# Nanobody variants against a Novosphingobium PilZ domain-containing protein

Target, a PilZ domain-containing protein from Novosphingobium: MNRPFLQRRSRRQPVSLAAQCRTANGLRDQGEISDITAEGCCLRVTGLFFRVGMRLVIRPQGLEGLTGIVRWVSGNCAGVEFDCPLYTPVVDHLVRLHATFTPEWRAVG

Starting nanobody, numbered sequentially along the chain: QVQLVESGGGLVQAGDSLRLSCAASGRSLFNYTIAWFRQAPGKEREFVAAINLRTGDTYYADSVRGRFTISKDNAKNTVNLRMNSLKSEDTAIYYCAALLFFGLDQYDEEKFYTYWGQGTQVTVSS

The two are predicted to dock like this:
Amino acid sequence: MNRPFLQRRSRRQPVSLAAQCRTANGLRDQGEISDITAEGCCLRVTGLFFRVGMRLVIRPQGLEGLTGIVRWVSGNCAGVEFDCPLYTPVVDHLVRLHATFTPEWRAVG
Amino acid sequence: QVQLVESGGGLVQAGDSLRLSCAASGRSLFNYTIAWFRQAPGKEREFVAAINLRTGDTYYADSVRGRFTISKDNAKNTVNLRMNSLKSEDTAIYYCAALLFFGLDQYDEEKFYTYWGQGTQVTVSS
Repeated sequence: MNRPFLQRRSRRQPVSLAAQCRTANGLRDQGEISDITAEGCCLRVTGLFFRVGMRLVIRPQGLEGLTGIVRWVSGNCAGVEFDCPLYTPVVDHLVRLHATFTPEWRAVG
Repeated sequence: QVQLVESGGGLVQAGDSLRLSCAASGRSLFNYTIAWFRQAPGKEREFVAAINLRTGDTYYADSVRGRFTISKDNAKNTVNLRMNSLKSEDTAIYYCAALLFFGLDQYDEEKFYTYWGQGTQVTVSS
């Protein structure tokens, strides 16, 4: 029996944060960070194709560059693990400033 | 830089219980999802269970729901899989894996998991 409660939901996107990214070879693209934690981010780009193991410099709008490595790829999205975890209050600030307010899909708190 | 080490595998009889542990080291996995996958001989590796370490949310494959329980032990920095009512079809190599947290929809797709343990054998005899 298939119930709506048991169906998989679309991924929640907690932020929309513009970012420039640059590969080790100097290729550049504009992108969007759609999720971010102290340990990494989900980055969407328009022109570049990422591969696992690729090193990136990511420059979120208004911030200094963050270095990391692509850990997974899904279409034009990449999960990037930062070389150094971000300071948690910085992450909290970015999430607050750039949040996309979508209702929590979990029904019970 | 993350290392995952499974333990607790072995030979048991059908109906028995067994507890697997996944120990993590290297960096904090607070914002990762930890999952167990398994691979029976001659079959593709399949998802078993996952826990989001930040939220505590848990997920199970239909074949193990109600029999297996995944949990975290913050004091020991481990993730455990308690397996009850084991069946012969549960025989497999069980792997622990870590996914950089990205969202709940991708917890059962192995291609998104970056860090993998070496696996531990579970054999269930009748």

All structures and binding outcomes here are computed predictions, not measurements.

## L104V, D105Q and F112S

Together, L104V, D105Q and F112S are predicted to diminish binding sharply. In the parent's CDR3, D105 hydrogen-bonds to the backbone of target S10, F112 lies against target W72 and S74, and L104 has no stable partner. The variant cannot be placed reliably on the target. Serine is too small to replace the aromatic surface of F112, a plausible but unisolated cause. The starting design remains the parent.

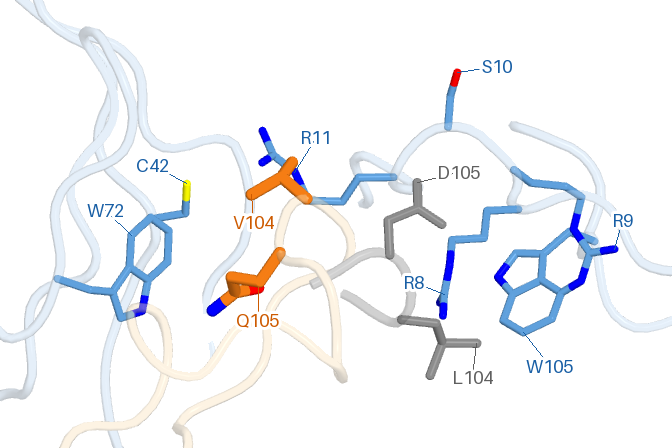
L104V and D105Q are overlaid on the parent's pose near target S10, R11 and W72, with old side chains gray, new ones orange and target residues blue. Each close-up shows one of several predicted models, with close polar atoms joined by dashes; the text goes by what most predictions agree on, which may be fewer bonds.

## F102Y and F112E

The CDR3 pair F102Y and F112E is also predicted to diminish binding greatly. The parent's F102 rests against target R11 and C42. Tyrosine adds a hydroxyl there, while glutamate puts a charge where F112 covered target W72. Either could disfavor a largely nonpolar contact, but no dependable pose emerges to distinguish them.

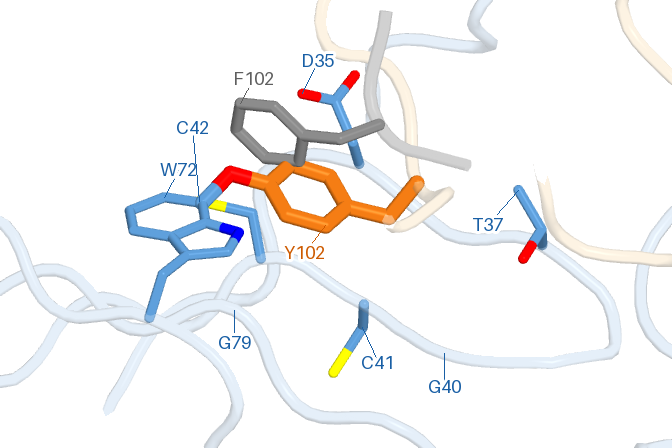
F102Y is shown with target D35, T37, C42 and W72.

## L100E and D105F

Predicted binding diminishes steeply with L100E and D105F, both in CDR3. The parent's L100 sits against target strand residues V80 and E81, so glutamate would bring like charges together. Phenylalanine cannot reproduce the side-chain hydrogen bond from D105 to the target S10 backbone. Both explanations are inferences, as the variant's placement is uncertain.

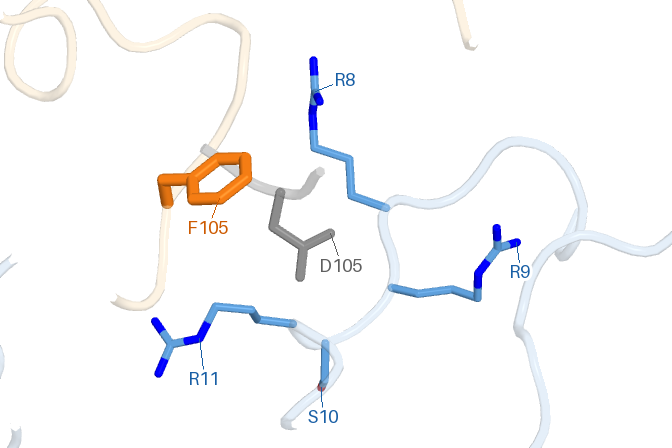
D105F is overlaid on the parent's pose beside target R8, R9, S10 and R11.

## F102E and T114Y

Combining F102E with T114Y is predicted to diminish binding, and the parent is kept. Glutamate removes the ring that meets target R11 and C42, and tyrosine adds bulk where CDR3 residue T114 touches target R71. With no trustworthy pose, lost nonpolar contact and crowding both remain possible.

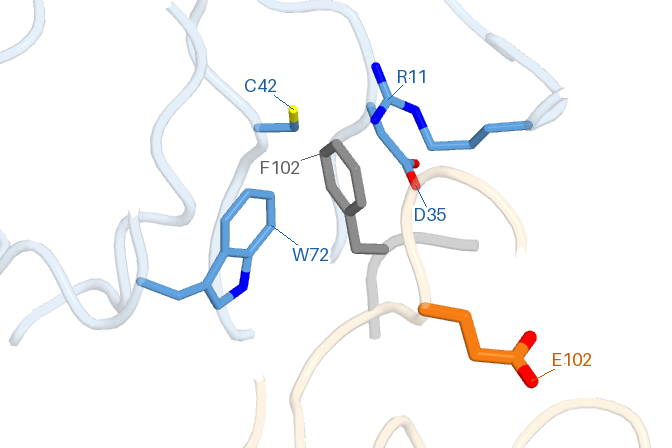
F102E is superimposed on the parent's pose near target R11, D35, C42 and W72.

## L99S and L100F

The neighboring CDR3 substitutions L99S and L100F are predicted to diminish binding. In the parent, L99 only grazes target W72, whereas L100 is seated against V80 and E81. Phenylalanine keeps position 100 hydrophobic, but its rigid ring may fit less well, and serine may weaken support for the loop. The variant's orientation is unresolved.

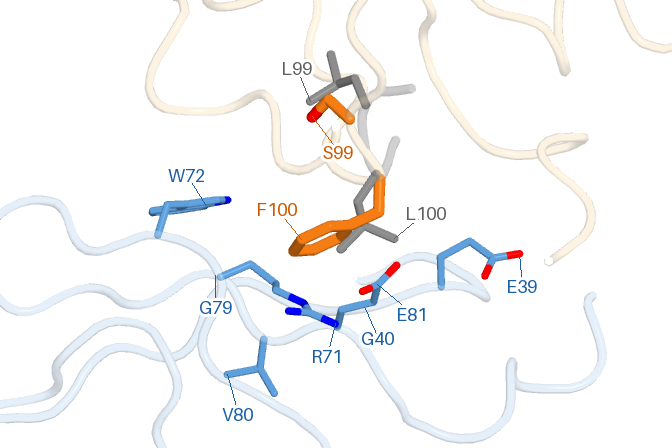
L99S and L100F appear with target R71, W72, V80 and E81.

## F101H, K111A and F112L

A variant carrying F101H, K111A and F112L in CDR3 is predicted to diminish binding. Histidine loses the faint contact of F101 with target D35 and T37, and position 111 has no steady partner before or after. Where F112 covered target W72 and S74, leucine merely brushes W72. This suggests that the site benefits from an aromatic ring, although the substitution is not tested alone.

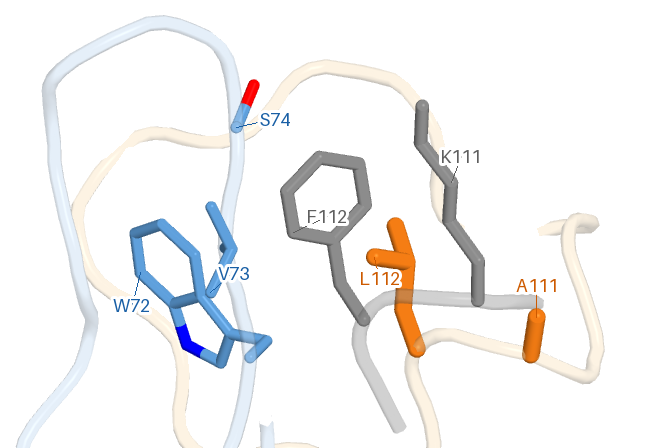
F112L and K111A are shown near target W72, V73 and S74.

## R27F and Y115N

With R27F and Y115N, the prediction is for greatly diminished binding. The parent's CDR1 residue R27 forms a salt bridge with target E81 and a hydrogen bond to the F82 backbone. In CDR3, Y115 lies against E81 and hydrogen-bonds to both it and target R71. Phenylalanine lacks arginine's charge and donors, and asparagine lacks tyrosine's reach. Disruption around E81 may explain why no credible pose is found.

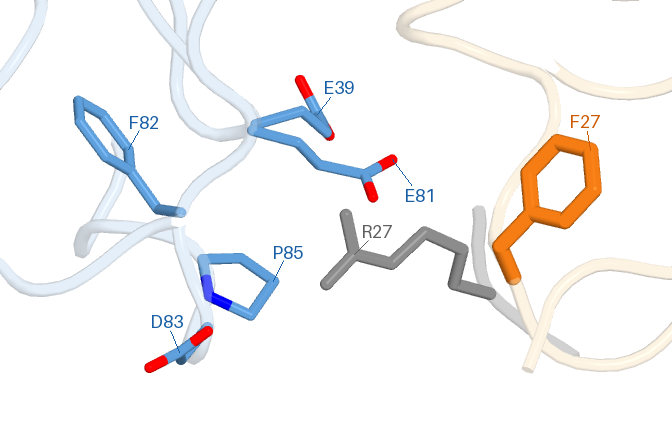
R27F is overlaid on the parent's pose near target E39, E81, F82 and D83.

## N31T and F102Y

N31T with F102Y is predicted to diminish binding markedly, leaving the parent unchanged. CDR1 residue N31 contacts target T37 and E39 and hydrogen-bonds to the latter, a bond that the shorter, branched threonine may be unable to make. The complex is poorly defined. Both variants containing F102Y fare badly, but each also alters another contact residue.

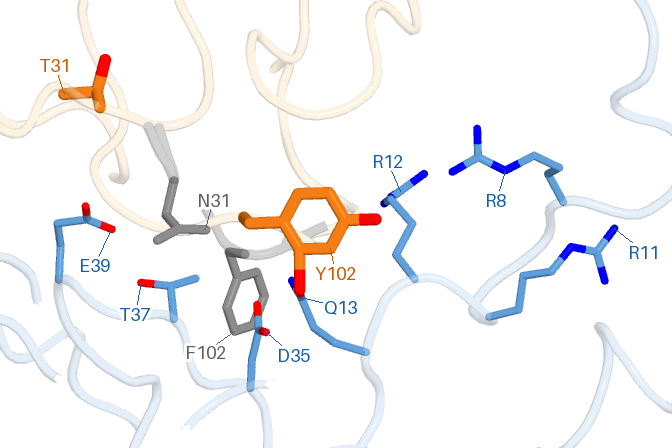
N31T and F102Y are shown with target R11, R12, D35, T37 and E39.

## Y32K and Y115M

Binding is predicted to diminish substantially when Y32K accompanies Y115M. In the parent's CDR1, Y32 leans on target E39 and hydrogen-bonds to E81. Lysine might seem suited to these acids, yet the variant finds no convincing pose. Both tyrosine hydroxyls directed at E81 are removed, and a flexible positive charge apparently does not compensate.

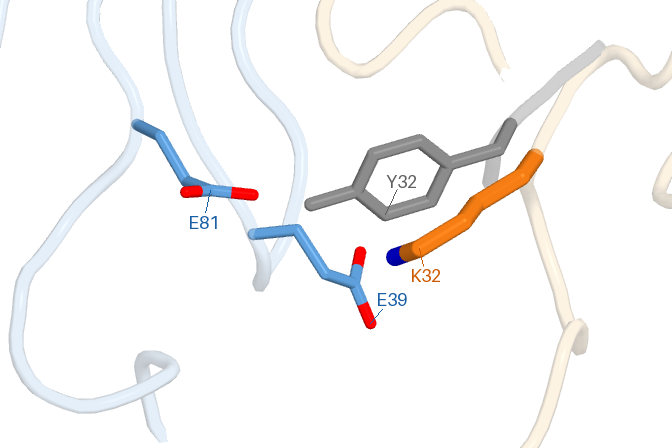
Y32K is laid onto the parent's pose beside target E39 and E81.

## Y32F, Y59A and Y107R

The combination of Y32F, Y59A and Y107R is predicted to diminish binding severely, and its pose is uncertain. Phenylalanine retains the ring that meets target E39 but cannot hydrogen-bond to E81. Neither Y59 in CDR2 nor Y107 in CDR3 contacts the target consistently in the parent. The missing hydroxyl is thus the most direct explanation, although the other substitutions could disturb the nanobody's loops.

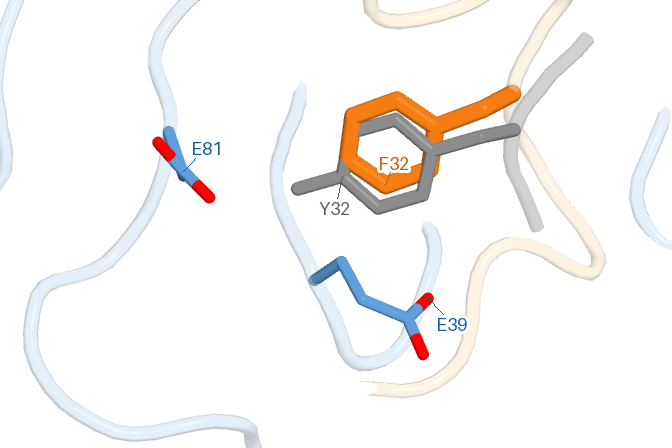
Y32F is shown with target E39 and E81.

## Y32R, T55S and F102I

Y32R, T55S and F102I jointly are predicted to diminish binding by a wide margin. Arginine replaces the tyrosine spanning target E39 and E81, isoleucine replaces the ring beside R11 and C42, and CDR2 residue T55 has no regular contact to lose. No reliable pose results. Loss of Y32 is shared with the preceding two variants, which points toward that position without proving it responsible.

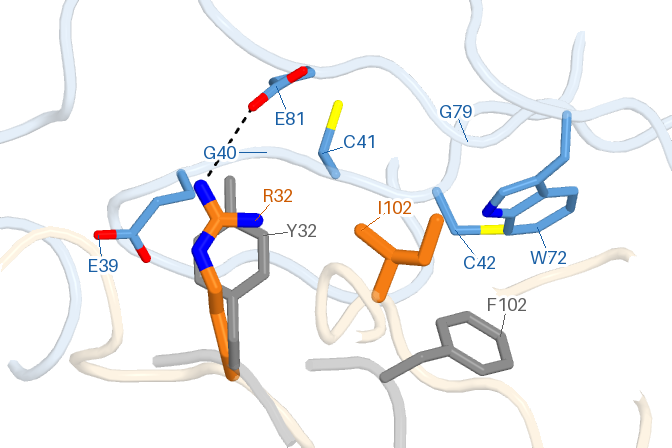
Y32R and F102I appear with target E39, C42, W72 and E81.

## I34L, F101N and E109A

Introducing I34L, F101N and E109A is predicted to boost binding, and this variant becomes the parent. None of the new side chains, at position 34 in CDR1 or 101 and 109 in CDR3, holds a steady target contact, and the weak touch of F101 on target D35 and T37 disappears. The pose shifts, with binder F102 now lying against target D35 to T37, G40 to C42, and W72. The benefit may come from altered loop shape, but the contacts do not identify its source.

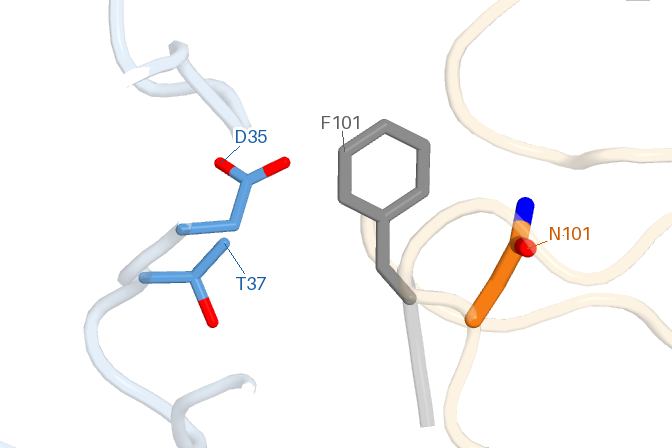
F101N is shown near target D35 and T37.

## R54L, L99I and G103N

Relative to the new parent, R54L, L99I and G103N are predicted to diminish binding strongly. Leucine removes a potentially repulsive approach between CDR2 residue R54 and target R12, yet no well-defined complex remains. In CDR3, L99 and G103 only skim target W72 and R12, respectively. Branching at 99 or loss of glycine's flexibility might distort the loop; the contacts alone do not explain the result.

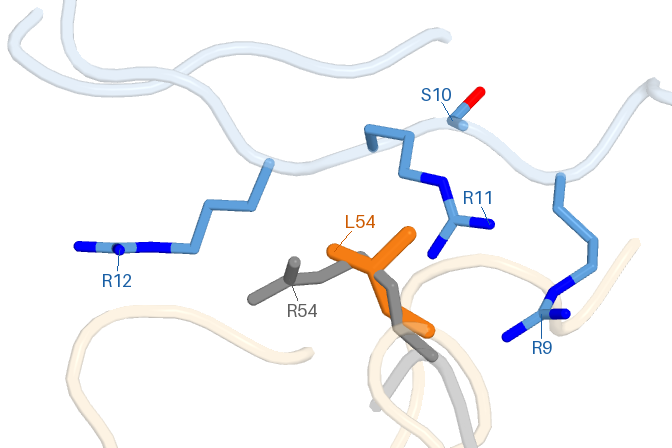
R54L is shown beside target R9, S10, R11 and R12.

## F102I and T114A

Pairing F102I with T114A is predicted to boost binding, and both substitutions are carried forward. Isoleucine keeps phenylalanine's contacts with target D35, I36, T37, C41 and C42 but gives up G40 and W72. Alanine still touches target R71. Smaller side chains may settle more easily against these strands, though neither can be credited separately. The earlier loss with F102I therefore probably reflects its companion substitutions or the different parent.

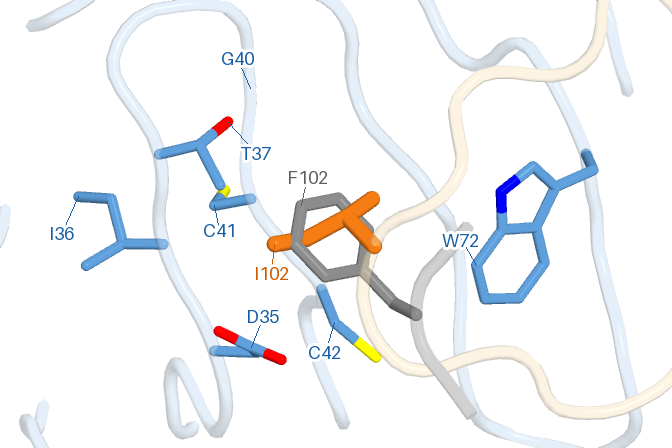
F102I is shown among target D35, I36, T37, G40, C41, C42 and W72.

## L104P and Q106D

The CDR3 substitutions L104P and Q106D are predicted to leave binding essentially unchanged and are not retained. Proline contacts target W72 as leucine did, and position 106 stays unengaged. Binder I102 gains contact with target G40, and the G103 backbone hydrogen-bonds to D35, but the backbone bond from L100 to target W72 is lost. These changes may offset one another.

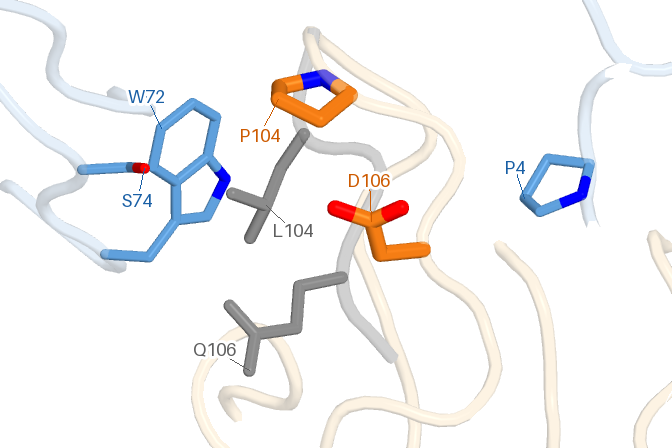
L104P and Q106D appear with target P4, W72 and S74.

## D57E and G103D

D57E and G103D together are predicted to diminish binding, so the parent stands. CDR2 position 57 makes no lasting contact with either side chain. Whereas G103 lightly touches target D35, C42 and W72, aspartate presses against R12, D35 and C42, forming a salt bridge with R12 and a backbone hydrogen bond to D35. Binder I102 exchanges target I36 for G40. The added bonds may be outweighed by placing an acid near D35 or by losing glycine's backbone freedom.

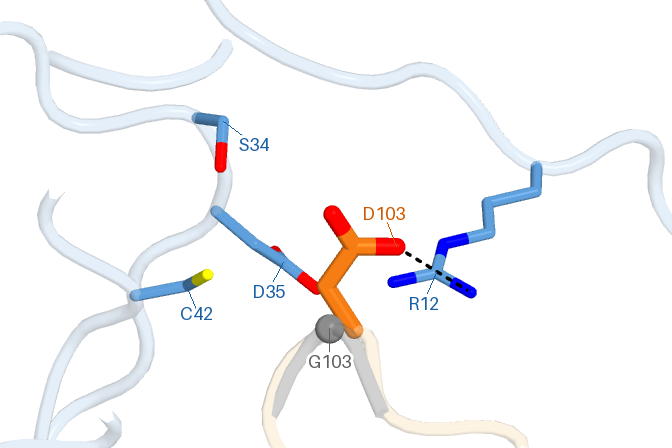
G103D is shown with target R12, S34, D35 and C42.

## F30I and N52D

A large boost in binding is predicted for F30I with N52D, and both are kept. In CDR1, I30 just reaches target E39, where F30 had no consistent contact. CDR2 position 52 has no steady target partner before or after. The pose shifts: binder L100 gains contact with target R71, I102 reaches G40, and the G103 backbone hydrogen-bonds to D35. The effect appears indirect, perhaps through better seating of CDR3, and cannot be assigned to either substitution.

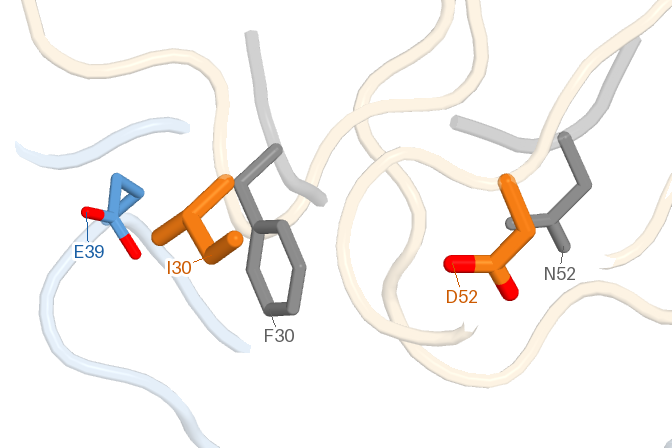
F30I and N52D are shown with target E39.

## Final design and target preferences

The best design carries F30I, I34L, N52D, F101N, F102I, E109A and T114A. It has a confidently modelled interface and is predicted to bind far better than the starting nanobody.

Final sequence: QVQLVESGGGLVQAGDSLRLSCAASGRSLINYTLAWFRQAPGKEREFVAAIDLRTGDTYYADSVRGRFTISKDNAKNTVNLRMNSLKSEDTAIYYCAALLNIGLDQYDAEKFYAYWGQGTQVTVSS

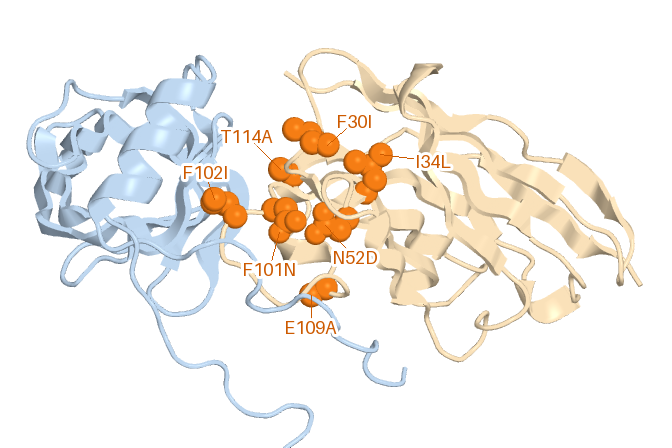
The final complex is shown with the target pale blue, the binder pale orange and the side chains that differ from the start as orange spheres.

The predictions favor precise polar partners for the target's acidic E39 and E81. Binder R27 supplies a salt bridge to E81 and hydrogen bonds to the F82 and D83 backbone. N31 hydrogen-bonds to target E39 and R12, while Y32 and Y115 both bond to E81, with Y115 also engaging R71. Every variant replacing one of these binder residues is predicted to bind much worse, though always alongside other substitutions.

On the target's strands, the predictions favor nonpolar CDR3 side chains: leucine at 100 against R71 and G79 to E81, isoleucine at 102 against D35 to T37, G40 to C42 and W72, and phenylalanine at 112 over W72 and S74. Alanine suffices at 114, and leucine or proline appears acceptable at 104. Glycine at 103 accommodates a backbone bond to target D35, complementing those from binder L100 to W72 and N101 to R12.

The predictions disfavor variants with acids at binder positions 100, 102, 103 or 112, a smaller side chain at 112, or a basic residue in place of Y32. An extra salt bridge does not guarantee better predicted binding. With the central contacts preserved, peripheral positions such as 30, 34, 52, 101 and 109 are worth varying, since substitutions there accompany both shifts toward a more favorable modelled pose.